Side-chain replacements in a nanobody against Modifier of suppressor tRNAs

A lone tryptophan marks the binding site on the target, Modifier of suppressor tRNAs. It sits among strands rich in aromatic and aliphatic side chains, near a short helix and the loop that follows.

Target sequence: MVSIESFVNIKKSEGYKEVMPFVSGYTSLQLKVKDWVYSFHVNHDSKDVEYRVVTPYETKGFIIYNLNHVLVRDGKFFRVGE

Starting nanobody: EVQLLESGGGEVQPGGSLRLSCAASGFTADYYVESWYRQAPGKQREWVSTINVDGSTSYAESVKGRFTISRDNAKNTLYLQMSSLRAEDTAVYYCAKKEFTPDSSYFSPTVKTYWGQGTLVTVKP

The two are predicted to dock like this:
């Protein structure tokens, strides 16, 4: 189980910056590399983490974690069984 | 070859100040961040602060308001100004540079991390 604060700190250490979320109740982080925009969006209620990437040609996004079901070691997230 | 060299560590009394420096050579990335980390004996390495190319900064909660990251691009040098030092700030401090390249896989940028050798900061009890 990972707190939102811990998740944010890990992403900040990776160079992500916290940005204004589109909707209250989320925390959003962004990293720009050339024309590529990488972001994470954490839903405060569900604890779902959406990963998103925007390129010059397309946008893709996935729910990749739930913070209640992961652990962190050496800055990496590991899924805990359900 | 990229080389990072920290300096400025030493002994200090509680409440004191130190300024750490990290001189870089051979680093030529366009997309990168620069960071300070620290490692106390018997503990995992801990993130302290990051400065982005655009000058924006972030700090671990334990050091906010006490530490300031900055850089001098003309000297290719990263700084950490530490004040109001406490015993728990005792650690070896490392600078790091993380170079990013977009990755065709979409899932993350490719990251290359360069580390300095470390400089010891001791805050007396």

Every structure and outcome here comes from computer prediction, and none from a laboratory measurement. Residues are numbered sequentially along each chain, without an antibody scheme. Each round compares one replacement in the binder with the current lead, initially the starting nanobody.

Round 1. Q: Does Y106P give the binder better affinity than the current lead has? A: No, predicted affinity is about equal, and tyrosine stays. In CDR3, Y106 rests against target W36, V53 and T55 and hydrogen-bonds to Y51 and E58. Proline trades these for target F62, while binder F107 picks up target I64. The new packing may offset the losses.

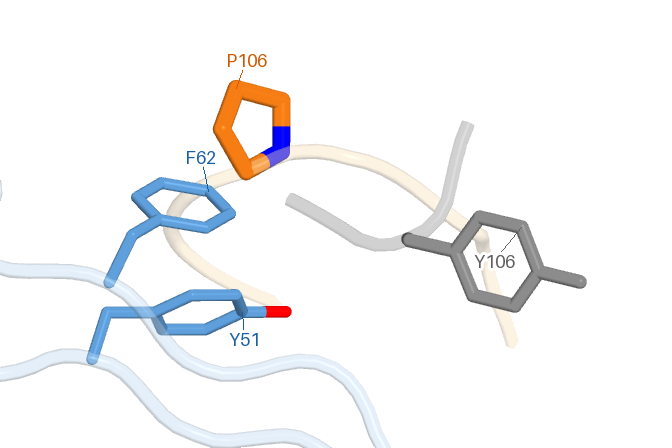
Y106P near target Y51 and F62, with the old binder laid onto the new pose, the old side chain gray, the new one orange and target residues blue. These views use one predicted model apiece and draw its polar contacts as dashes; the text counts only contacts that most of the models share.

Round 2. Q: Would F100L hurt the binder's grip? A: No, it is predicted to improve it greatly, and this variant becomes the current lead. Both side chains at this CDR3 position lie against target L31 and V33. Elsewhere, binder T50 and N52 gain hydrogen bonds to the backbone of target S13 and G15, though binder N52 and Y106 lose some packing. The smaller leucine may preserve the hydrophobic contact while letting CDR2 settle against the target.

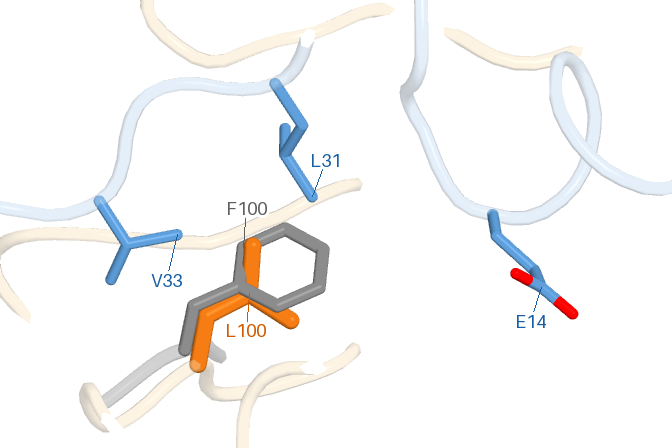
F100L with target E14, L31 and V33.

Round 3. Q: True or false: V33I makes the nanobody a weaker binder. A: True, it is predicted to be weaker, so valine stays. In CDR1, binder V33 only grazes target E14 and G15. Isoleucine presses against G15, but binder T50 loses its bond to target S13. The extra carbon may hold the surfaces apart.

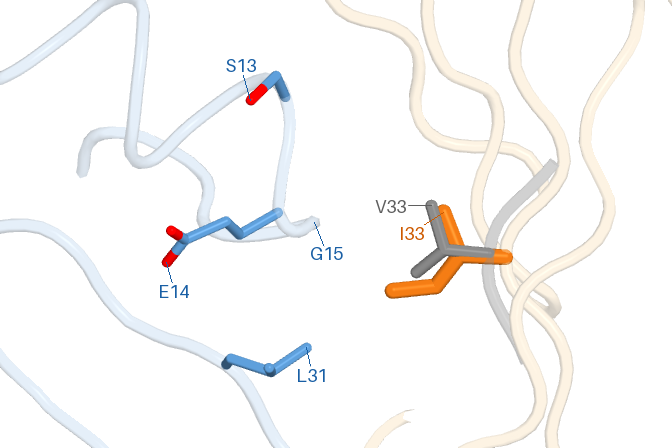
V33I with target S13, E14, G15 and L31.

Round 4. Q: If the binder carried S108G, would binding get stronger? A: Yes, modelled binding strengthens, and G108 joins L100 in the current lead. This CDR3 serine skims target Y16, Y38 and Y51, and glycine is just as lightly engaged, also brushing K11 and F40. The gains lie elsewhere: binder S35 bonds to the backbone of target S13, binder T50 packs against that serine, and binder S56 meets target K17. A possible repulsion between binder E61 and target E5 disappears, as does some packing on target K12 and L31. Glycine's small size or backbone freedom probably allows better seating.

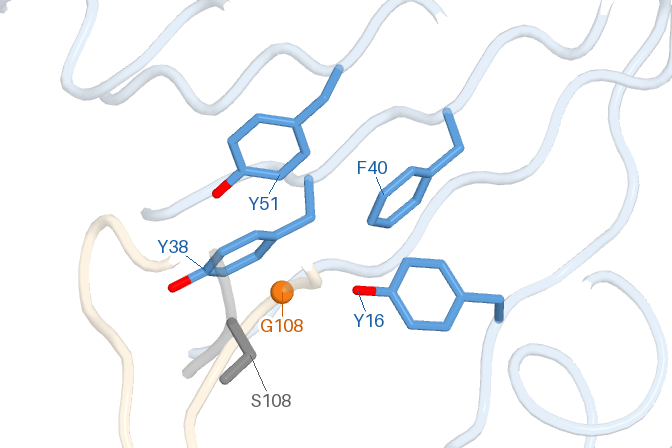
S108G with target Y16, Y38, F40 and Y51.

Round 5. Q: Does V111D give better affinity than the current lead has? A: No, predicted affinity is far poorer, and valine stays. V111, late in CDR3, leans on target E14. Aspartate leaves that contact and scarcely reaches target K76, while binder K98 loses a bond to target S13. A negative charge is probably unwelcome beside the glutamate.

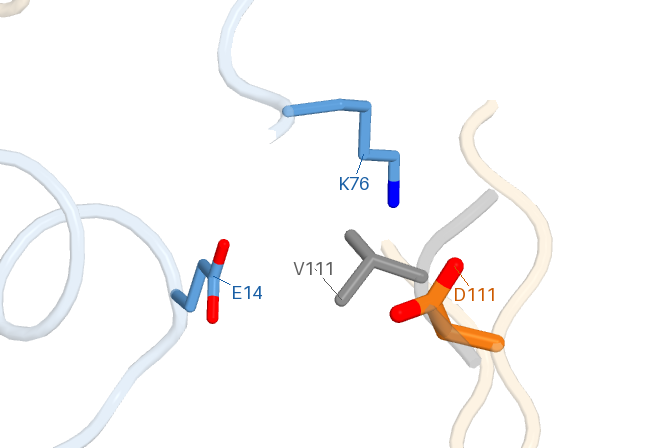
V111D with target E14 and K76.

Round 6. Q: Would P102Y hurt the binder's grip? A: Yes, it is expected to weaken binding sharply, and it is dropped. P102 in CDR3 nestles against target V33 and the tryptophan, W36. Tyrosine keeps both and adds K34, but binder S35, T50 and S56 lose the contacts gained in round 4. Proline's compact, rigid ring may set a loop shape that a bulky aromatic cannot.

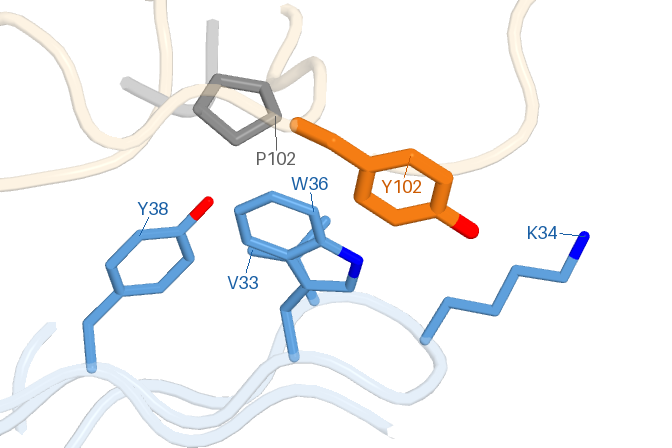
P102Y with target V33, K34, W36 and Y38.

Round 7. Q: True or false: P109A makes the nanobody a weaker binder. A: True, it is computed to be much weaker, so proline stays. This CDR3 proline touches target L31 and Y38, whereas alanine reaches only Y38. Binder S105 also loses its backbone bond to target Y51. Alanine probably gives up both hydrophobic surface and loop stiffness.

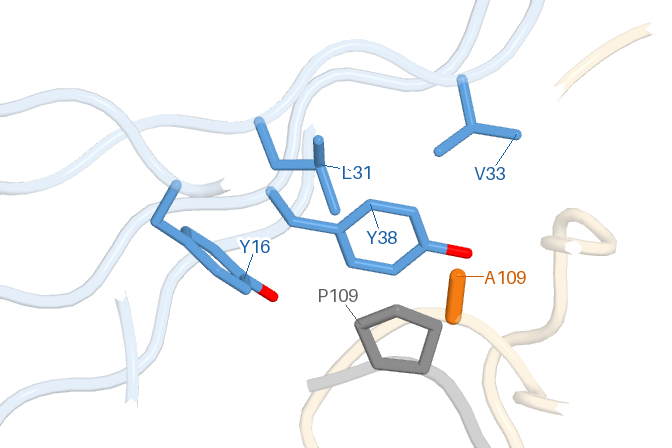
P109A with target Y16, L31, V33 and Y38.

Round 8. Q: If the binder carried Y106T, would binding get stronger? A: No, it is predicted to weaken instead, and tyrosine stays. Y106 now has different partners than in round 1, lying against target I63 and R79 with a backbone bond to Y65. Threonine merely brushes target Y51. The ring may matter more in this arrangement than it did when proline was tolerated.

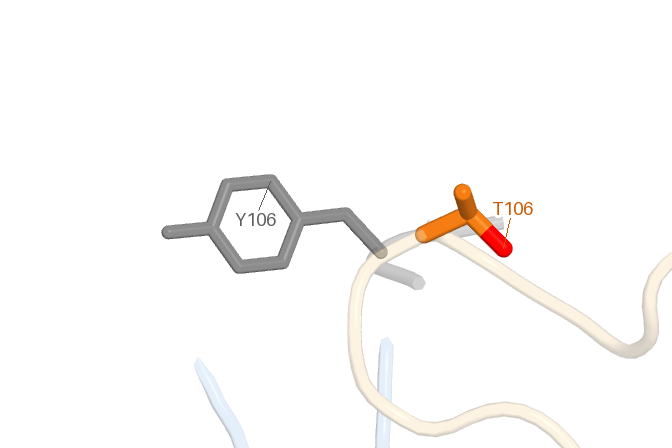
Y106T with the old binder laid onto the new pose and no target residue close enough to draw.

Round 9. Q: Does G108A give better affinity than the current lead has? A: No, computed affinity is far poorer, so glycine stays. Like glycine, alanine makes only glancing contact with target Y16, Y38 and Y51. Yet binder S35, T50 and S56 lose contacts with target S13 and K17, suggesting that even a methyl group here disturbs the wider fit.

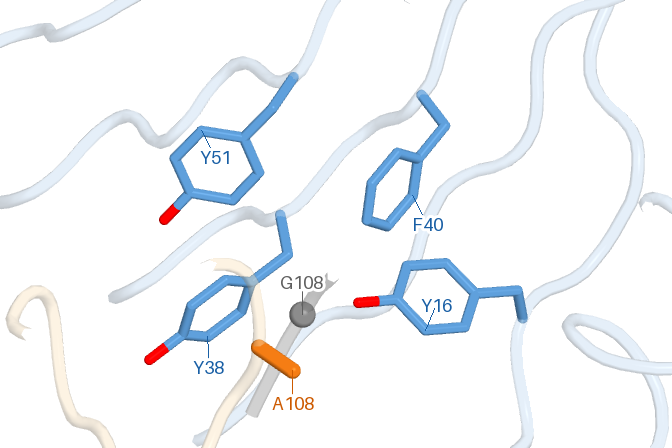
G108A with target Y16, Y38, F40 and Y51.

Round 10. Q: Would G108V hurt the binder's grip? A: Yes, modelled binding falls steeply, and the replacement is discarded. Valine skims the same target residues as glycine, while binder S35, T50 and K98 each lose a contact with target S13. Its branched side chain may restrict the backbone without earning any firm packing of its own.

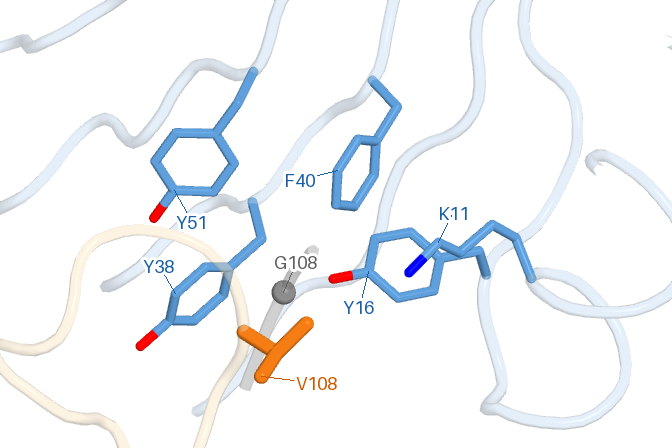
G108V with target K11, Y16, Y38, F40 and Y51.

Round 11. Q: True or false: P109K makes the nanobody a weaker binder. A: True, it is predicted to be far weaker, and proline stays. The variant cannot be placed reliably on the target, so its contacts are unknown. A flexible, charged chain plausibly suits target L31 and Y38 less well than proline's nonpolar ring.

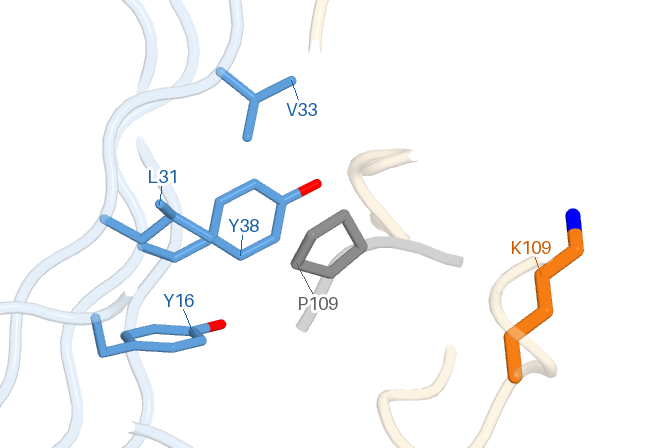
P109K laid onto the earlier design's pose, with target Y16, L31, V33 and Y38.

Round 12. Q: If the binder carried P102W, would binding get stronger? A: No, it is expected to weaken greatly, so the current lead stands. No trustworthy pose emerges to explain the loss. As with tyrosine, a large ring may be a poor substitute for proline against target V33 and W36.

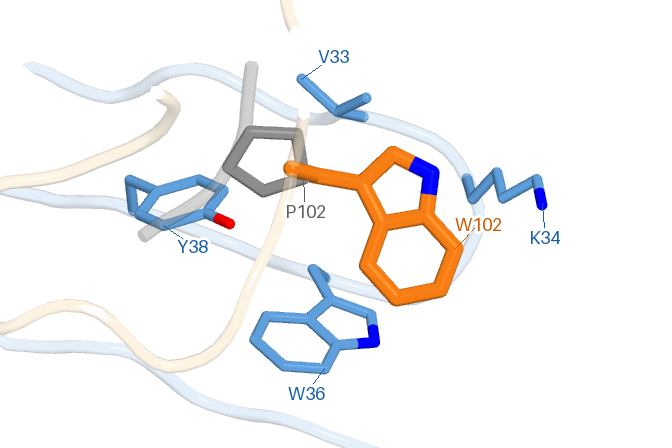
P102W with target V33, K34, W36 and Y38.

Round 13. Q: Does G108E give better affinity than the current lead has? A: No, predicted affinity is much poorer, and glycine stays. Where glycine hardly touches anything, glutamate forms a salt bridge with target K11, bonds to Y16 and Y51, and packs against F40 and Y51. However, it also approaches the negative target E14, and binder S35 and K98 lose bonds to target S13. Since serine, alanine and valine also trail glycine, having any side chain here seems the likelier problem than charge alone.

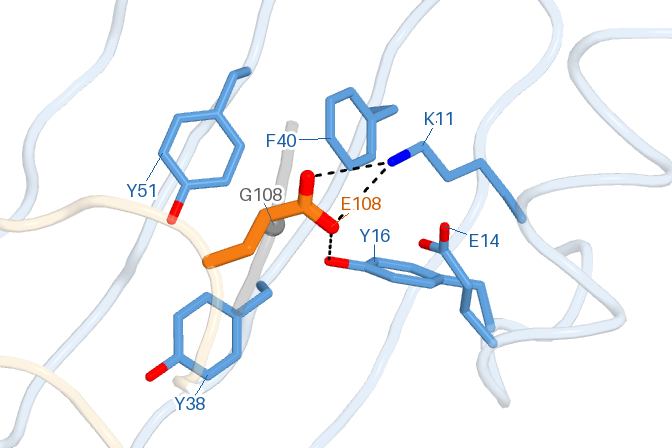
G108E with target K11, E14, Y16, Y38, F40 and Y51.

Round 14. Q: Would P102K hurt the binder's grip? A: Yes, it is predicted to weaken binding, though less than the aromatics do, and proline stays. Lysine gives up proline's packing on target V33 and W36 and only grazes K34, W36 and Y38. Binder L100 also loses target V33. A flexible chain may avoid crowding yet leave this hydrophobic patch poorly covered.

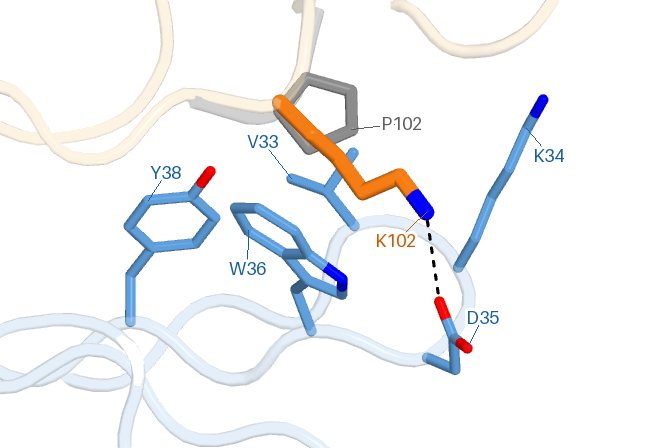
P102K with target V33, K34, D35, W36 and Y38.

Round 15. Q: True or false: F107W makes the nanobody a weaker binder. A: False; its computed binding barely shifts, and phenylalanine stays. Either CDR3 residue lies against target Y65, V70, F77, F78 and R79 and makes a backbone bond to K11. Binder Y106 gains contacts with target Y51 and E82 to no clear benefit. The pocket appears to accept either aromatic.

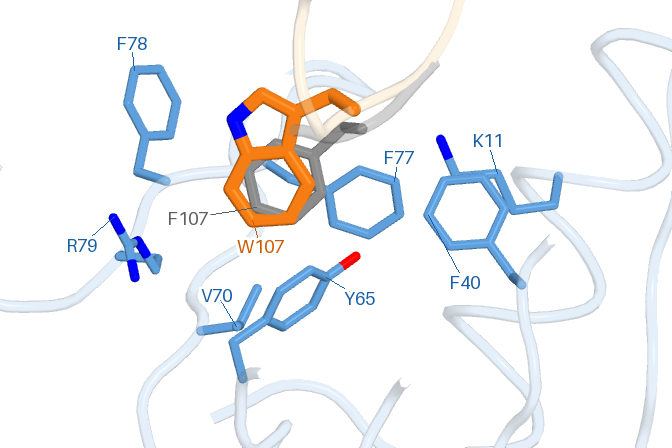
F107W with target K11, F40, Y65, V70, F77, F78 and R79.

Round 16. Q: If the binder carried K98T, would binding get stronger? A: No, predicted binding stays about the same, and lysine is kept. At the base of CDR3, K98 bonds to both the backbone and side chain of target S13. Threonine makes no consistent contact, and binder S35 loses its bond to that serine too. The contacts do not explain this tolerance, which cautions against blaming earlier losses on these bonds alone.

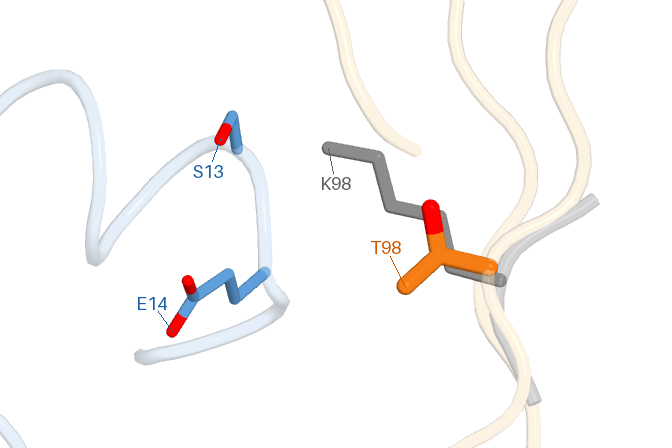
K98T with target S13 and E14.

The best design overall carries F100L and S108G. It is predicted to bind far better than the starting nanobody, with a confidently modelled interface.

Final sequence: EVQLLESGGGEVQPGGSLRLSCAASGFTADYYVESWYRQAPGKQREWVSTINVDGSTSYAESVKGRFTISRDNAKNTLYLQMSSLRAEDTAVYYCAKKELTPDSSYFGPTVKTYWGQGTLVTVKP

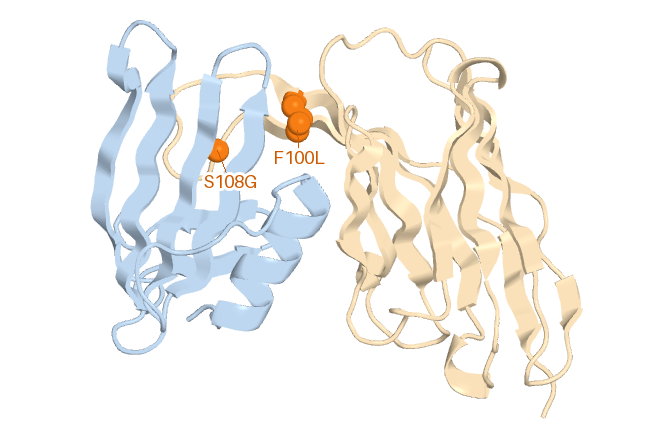
The whole final complex, with the target pale blue, the binder pale orange and the changed residues L100 and G108 as orange spheres.

The predictions favor a binder whose CDR3 fits closely over the target's hydrophobic strands. They prefer leucine to phenylalanine at binder position 100, proline at 102 against target V33 and W36, glycine at 108, and proline at 109 against target L31 and Y38. Binder position 107 takes phenylalanine or tryptophan, and 106 does better with tyrosine than threonine in the final arrangement. Along the target's helix and loop, binder W47 and CDR2 supply packing and hydrogen bonds, valines at binder 33 and 111 suit target E14, and the bonds from binder K98 appear dispensable.

In the binder, the predictions argue against side chains at 108, replacing proline at 102 or 109, extra bulk at 33 and a negative charge at 111. Against this target, added contacts seem to count for less than a loop shape that lets the whole binder settle.